Designing a minibinder against the MIP18 family-like domain-containing protein

The target is the MIP18 family-like domain-containing protein from Bacteria candidate phyla.

Target sequence: MNELQHKIEQALQTVYDPDFPVVDIYTLGLIYDITIEEQKIKVTMSFTTPACPMADYLIASVEGAVRLVAPEYEIAVEVTFDPMWNPRMIRDQDLQRMFE

Starting binder sequence: ESHRERRARRFRVMLRRAARGPISRRMREILKRAFEKNGREVRETGDPELIREAYEVAEKYFKDEPRDYALYLRLLA

The two are predicted to dock like this:
């Protein structure tokens, strides 16, 4: 379980938001939760802007990245804006401070 | 605000903070990626102040890495 979650997190570090491509979306804090069940993985995510023009692209990219490392699982991607993304969610402290 | 404008604005925030320096090794790597991803689009904005800020930061941090520095100068030119 912890090993698979780590693999998923690493896979998500290959996904970039074209609106803010300086780091991957996991480092940006766009991945709110990863829930692994027996045959299902649910990824809860958000976007850096509520009117994200690349929403479908990002959702597909997340799903594809997870499927690559967990092909036997059913993968569900859920989008939420509660809470709204904000720079304090950025996992890199130097980048976070630049945008606070 | 358009996609291009949002990217340029975010890059300028990074440039301003880097110009005030110093920046960590990790932030230096992030800044390299920022130049790679945004440099050509910065030039295409036609914003002379943003372009000047980018040149100053590129010189400050990357002049001792000739391959990267040359790349960033080409993207901004």
């Amino acid at each position: 379980m912890n090993e698979l979650q780590h693999k998923i997190e690493q896979a998500l570090q290959t996904v970039y938001d074209p609106d803010f491509p300086v780091v991957d979306i996991y480092t940006l804090g766009l991945i709110y939760d990863i829930t692994i069940e027996e045959q299902k993985i649910k990824v809860t995510m958000s976007f850096t802007t509520p009117a994200c023009p690349m929403a479908d692209y990002l959702i597909a990219s997340v799903e594809g990245a997870v499927r690559l490392v967990a092909p036997e699982y059913e993968i569900a991607v859920e989008v939420t804006f509660d809470p709204m993304w904000n720079p304090r969610m950025i996992r890199d402290q130097d980048l976070q401070r630049m945008f606070e | 605000e358009s996609h291009r404008e949002r990217r340029a604005r975010r890059f300028r925030v990074m440039l301003r903070r880097a110009a005030r320096g110093p920046i960590s090794r990790r932030m230096r790597e992030i800044l390299k990626r920022a130049f790679e991803k945004n440099g050509r689009e910065v030039r295409e904005t036609g914003d002379p102040e943003l372009i000047r800020e980018a040149y100053e930061v590129a010189e400050k941090y990357f002049k001792d890495e000739p391959r990267d520095y040359a790349l960033y100068l080409r993207l901004l030119a």

All structures and effects on binding described here are computed, and none has been measured.

The first round mutates binder serine 24 to arginine, and with this mutation the binder is predicted to underperform the starting design. Ser24 sits in a loop and hydrogen bonds to target Asp94. Arginine might seem a natural partner for an aspartate, but the variant cannot be placed reliably on the target, which suggests that the site needs a short side chain.

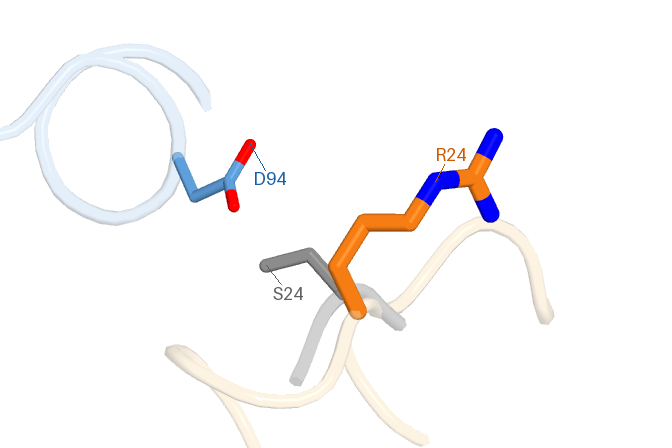
Binder serine 24 (gray) to arginine (orange) beside target Asp94 (blue), with the variant laid onto the earlier pose. Throughout, dashed lines are the polar contacts of just the one model drawn; the text goes by what most predictions agree on, which may be fewer bonds.

The next round combines arginine 10 to valine with arginine 26 to alanine, and predicted binding worsens. In the binder's first helix, Arg10 hydrogen bonds to the backbone of target Asp19 and lies against target Phe20 and Phe99. In its second helix, Arg26 forms a salt bridge with target Asp92. Neither replacement can make these polar contacts, and no dependable complex emerges, though the effects of the two mutations cannot be separated.

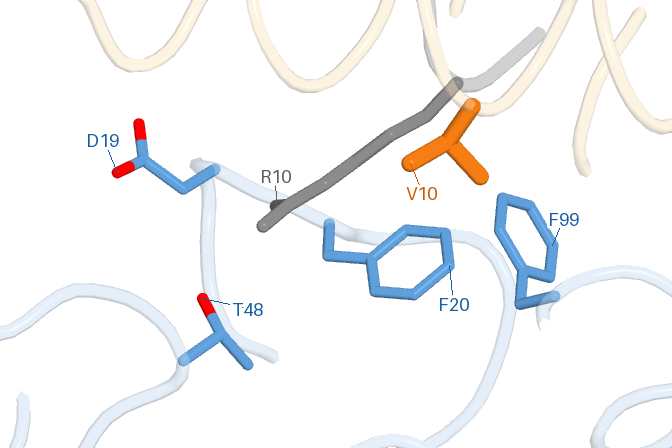
Arginine 10 to valine, overlaid on the earlier pose, with target Asp19, Phe20, Thr48 and Phe99.

Between the starting design and a variant mutating arginine 7 to lysine, the better predicted binder is the starting design. Binder Arg7, in the first helix, rests against target Asp19, whereas the variant's placement is uncertain. Since lysine keeps the positive charge, arginine's reach or its broad guanidinium group may be what matters.

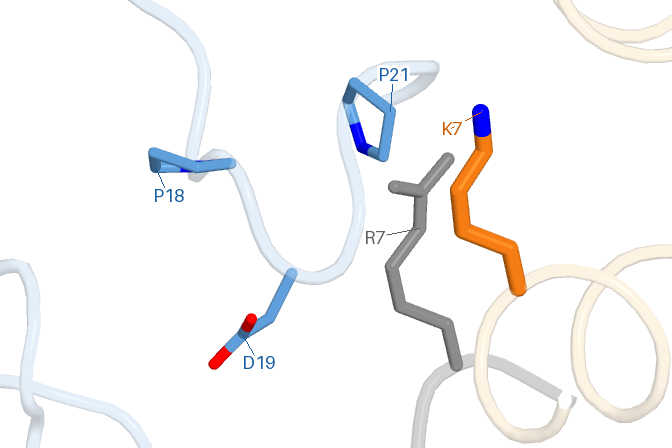
Arginine 7 to lysine, with target Pro18, Asp19 and Pro21.

Mutating arginine 17 to lysine makes the binder bind better in the prediction. Both side chains extend from the first helix to touch target Met98, and binder Ile30 now also meets target Leu95. The slimmer lysine may let the binder settle more closely against this target helix. Lys17 is carried forward in the best design so far.

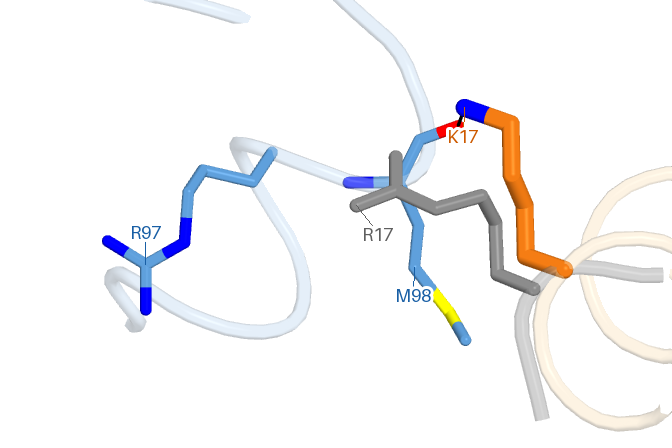
Arginine 17 to lysine, with target Arg97 and Met98.

With arginine 33 mutated to lysine, the binder is expected to fall short of the best design so far. From the binder's second helix, Arg33 lies against target Tyr16 and Val22, hydrogen bonding to the former and to the backbone of the latter. Lysine retains only the packing against Val22, so the lost bonds and aromatic contact probably explain the decline.

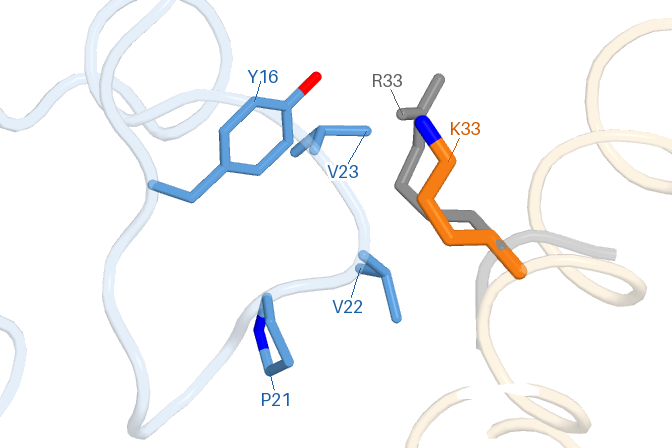
Arginine 33 to lysine, with target Tyr16, Pro21, Val22 and Val23.

When methionine 27 is mutated to valine, computed binding worsens sharply. Binder Met27 reaches from the second helix to target Asp94, Leu95 and Met98, while the variant finds no convincing fit. Valine is probably too short to cover this patch, and its branching near the backbone is also less suited to a helix.

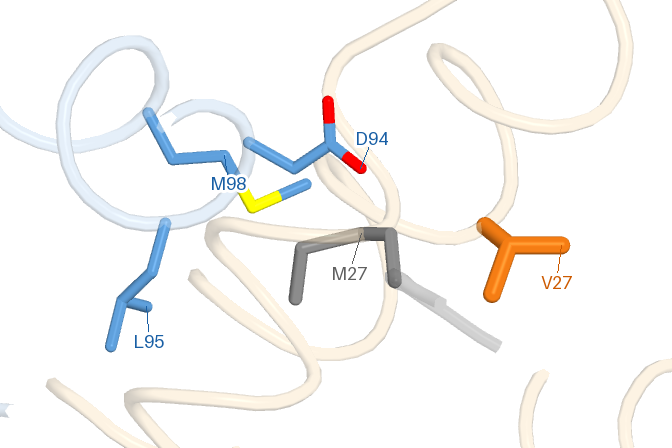
Methionine 27 to valine, overlaid on the earlier pose, with target Asp94, Leu95 and Met98.

Of the best design so far and its arginine 33 to tyrosine variant, the former is predicted to bind far better. The variant has no well-defined position on the target. A rigid, uncharged ring presumably cannot reproduce the hydrogen bonds that the flexible arginine makes to target Tyr16 and the Val22 backbone.

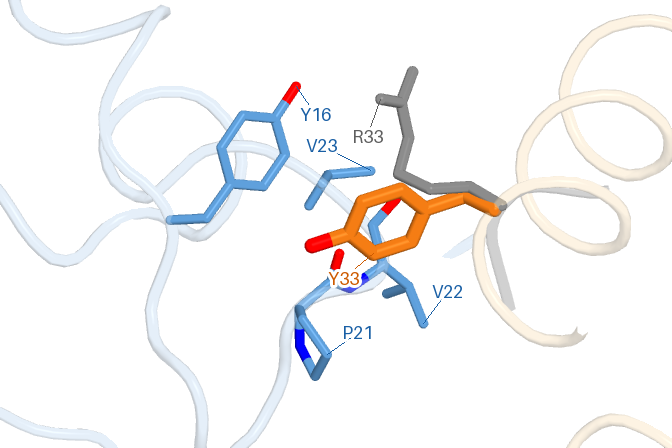
Arginine 33 to tyrosine, overlaid on the earlier pose, with target Tyr16, Pro21, Val22 and Val23.

Mutating tyrosine 55 to arginine gives a better predicted binder, and the mutation is kept. The position lies in the binder's third helix, where neither side chain touches the target consistently. Elsewhere, binder Ile30 loses a contact with target Val22. The contacts do not explain the improvement.

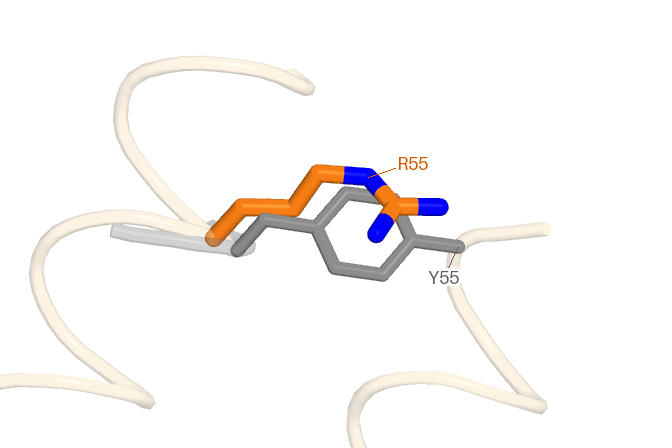
Tyrosine 55 to arginine, with no target residue near enough to draw.

Carrying both arginine 26 to lysine and lysine 37 to glutamine, the binder is expected to fall far behind the best design so far. Binder Lys26 still touches target Asp92 but loses the salt bridge to it. On the target it instead pairs with Asp24, hydrogen bonds to Gln13 and meets Thr27. Further along the binder's second helix, Gln37 only grazes target Pro21 and Val22, where lysine rested against Pro21.

The rearrangement spreads. Binder Val13, Met14 and Ser24 gain contacts, but binder Arg7 loses its packing against target Asp19, and binder Arg10 parts from target Thr48 and Phe99. The new contacts appear to be poor compensation, although neither mutation can be blamed individually.

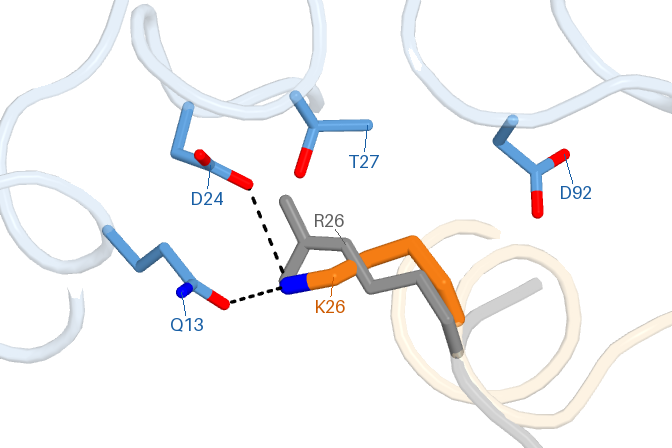
Arginine 26 to lysine, with the old binder laid onto the new pose, near target Gln13, Asp24, Thr27 and Asp92.

With serine 24 mutated to histidine, modelled binding deteriorates greatly. The binder loop gives up the serine that hydrogen bonds to target Asp94, and the complex becomes uncertain. Histidine and arginine are both much larger than serine, which supports the idea that space here is limited.

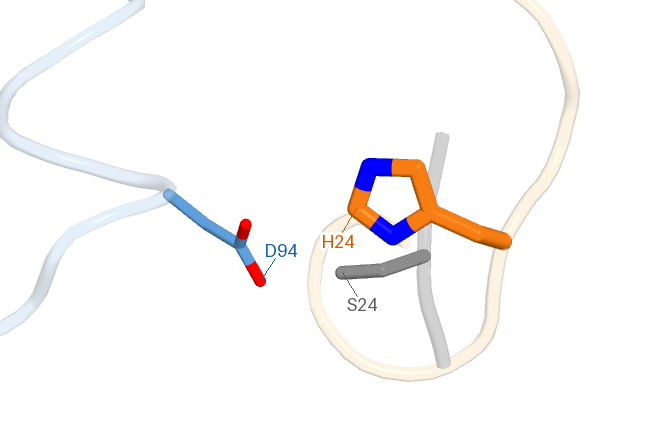
Serine 24 to histidine, overlaid on the earlier pose, with target Asp94.

Between the best design so far and the arginine 25 to glutamate variant, the prediction favors neither. Neither side chain at this position in the binder's second helix keeps contact with the target, which probably explains why even a charge reversal is tolerated. Arg25 stays.

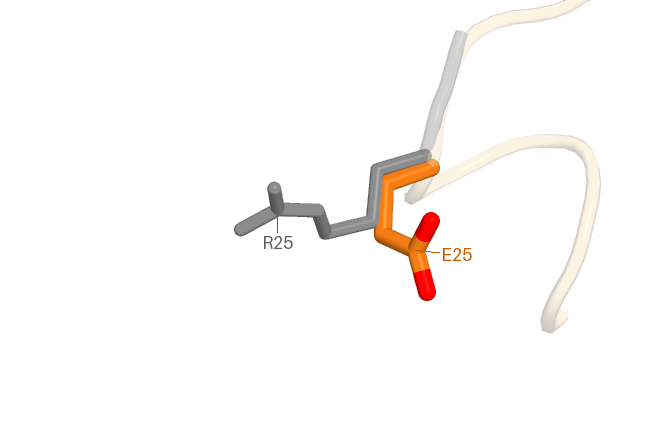
Arginine 25 to glutamate, with no target residue near enough to draw.

Mutating leucine 50 to phenylalanine is predicted to strengthen binding, and the mutation is retained. Neither residue engages the target steadily from the third helix, yet binder Arg6 gains a contact with target Thr49 and binder Ile30 regains target Val22. The effect seems indirect, perhaps because the larger ring adjusts how the binder's helices sit together.

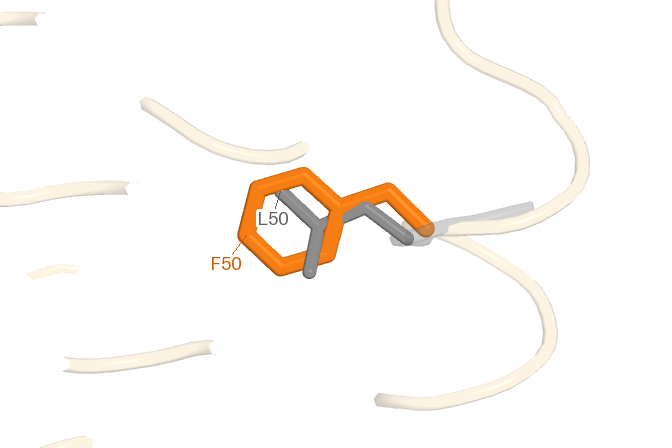
Leucine 50 to phenylalanine, with no target residue near enough to draw.

With leucine 31 mutated to phenylalanine, the binder is expected to do much worse than the best design so far. Binder Leu31, in the second helix, has no lasting target contact, yet the variant cannot be positioned with confidence. One possibility is that the ring crowds its surroundings in this sequence and distorts the binding face.

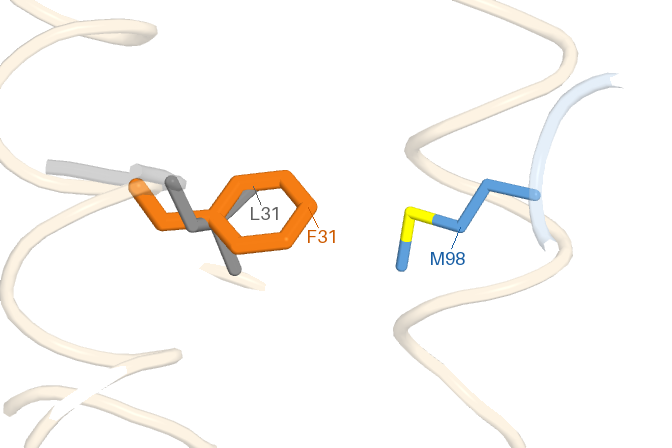
Leucine 31 to phenylalanine, overlaid on the earlier pose, with target Met98.

On mutation of valine 13 to tryptophan, predicted binding drops steeply. Binder Val13, in the first helix, nestles against target Phe99, whereas tryptophan yields no trustworthy arrangement. Both residues are hydrophobic, so the likely difficulty is fitting a large indole into a space that suits valine.

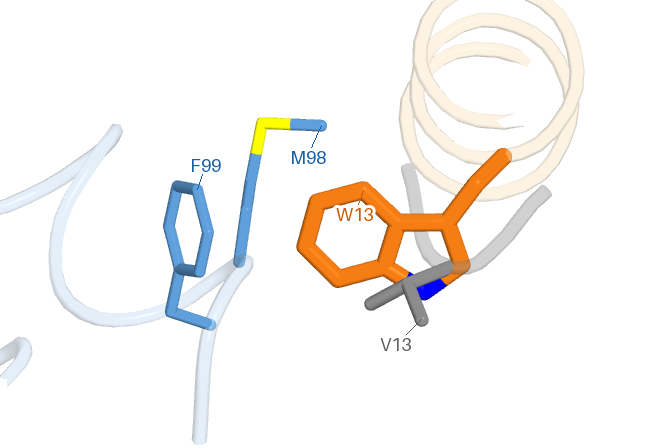
Valine 13 to tryptophan, with target Met98 and Phe99.

Of the best design so far and the arginine 10 to aspartate variant, the former is the better predicted binder by a wide margin. Binder Arg10 here forms a salt bridge and a backbone hydrogen bond with target Asp19, bonds to target Thr48 and lies against target Phe20 and Phe99. The variant has no clear binding mode. Aspartate probably lacks the reach for these contacts and would bring a like charge close to Asp19.

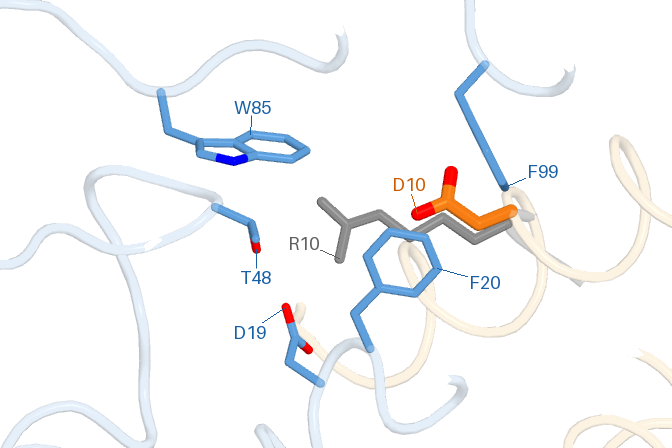
Arginine 10 to aspartate, overlaid on the earlier pose, with target Asp19, Phe20, Thr48, Trp85 and Phe99.

Together, alanine 8 to leucine and leucine 31 to phenylalanine make the binder bind better in the model, and both are carried forward. Binder Phe31 reaches target Met98, which leucine did not steadily touch, and binder Met14 adds a contact with target Leu95. Position 8, in the binder's first helix, has no persistent target contact before or after.

Phe31 alone is strongly disfavored in the same background, so its value depends on Leu8, which may alter the packing between helices enough to accommodate the ring. Leu8 is not tested alone, so how much Phe31 adds to it is unknown.

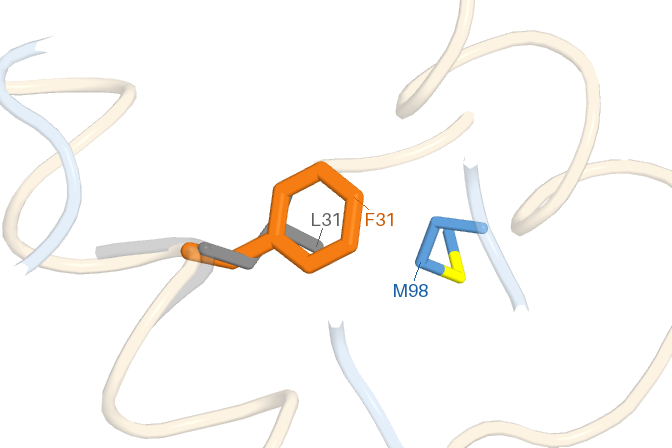
Leucine 31 to phenylalanine in the paired variant, with target Met98.

When it includes arginine 10 to leucine and lysine 17 to arginine, the binder is predicted to trail the best design so far by a long way. Binder Leu10 still meets target Phe20 and Phe99 but cannot hydrogen bond to target Thr48 or the Asp19 backbone, while binder position 17 remains against target Met98. Binder Arg6 also loses its salt bridge to target Asp19, and binder Met14 its contact with target Leu95. The polar losses are a plausible cause, but undoing the favorable Lys17 may contribute.

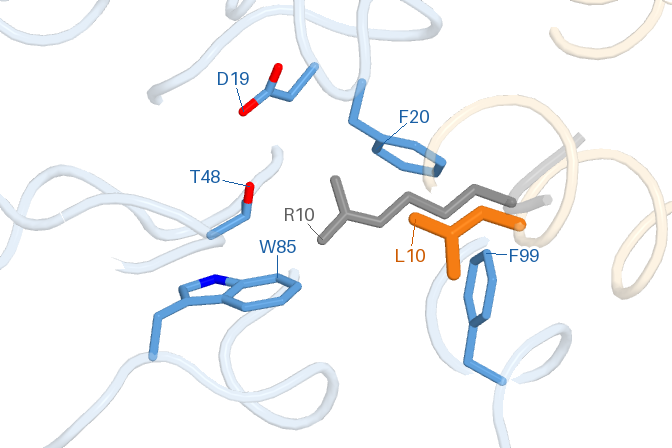
Arginine 10 to leucine, with target Asp19, Phe20, Thr48, Trp85 and Phe99.

With arginine 10 mutated to tyrosine, computed binding becomes far worse. The ring maintains contact with target Phe20 and Phe99, but the hydrogen bonds to target Thr48 and the Asp19 backbone disappear. As a single mutation, this is clearer evidence that covering the aromatic patch is not enough at this position.

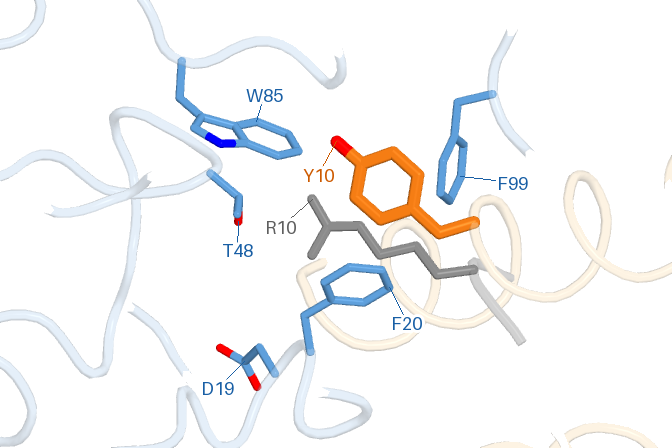
Arginine 10 to tyrosine, with target Asp19, Phe20, Thr48, Trp85 and Phe99.

The best design overall carries alanine 8 to leucine, arginine 17 to lysine, leucine 31 to phenylalanine, leucine 50 to phenylalanine and tyrosine 55 to arginine. It is predicted to bind far better than the starting design, and its interface is modelled with confidence.

Its sequence is: ESHRERRLRRFRVMLRKAARGPISRRMREIFKRAFEKNGREVRETGDPEFIREAREVAEKYFKDEPRDYALYLRLLA

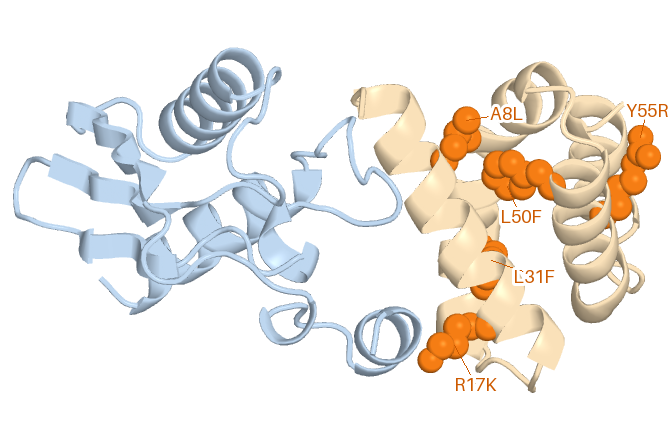
The whole final complex, with the target pale blue, the binder pale orange and the side chains that differ from the start as orange spheres.

For this target, the predictions favor a hydrophobic center bordered by well-placed polar side chains. Binder Val13, Met14, Lys17, Met27, Ile30 and Phe31 together cover target Val22, Val23, Leu95, Met98 and Phe99. Within this group, the preferences are for a compact side chain at 13, a long, flexible one at 27, lysine over arginine at 17, and phenylalanine at 31 only alongside Leu8.

At the border, binder Arg10 is favored over every replacement tried, apparently because it combines packing against aromatic rings with hydrogen bonding. Binder His3, Arg6 and Arg7 join it around target Asp19, while binder Arg33 and Lys37 engage the target loop at Tyr16, Pro21 and Val22. The small binder Ser24 suits target Asp94, and binder Arg26 pairs with target Asp92. Away from the interface, binder Phe50 and Arg55 are favored for less certain reasons. The predictions argue against bulk at binder positions 13 and 24, against shortening Met27, and against assuming that lysine can stand in for arginine at 7 or 33.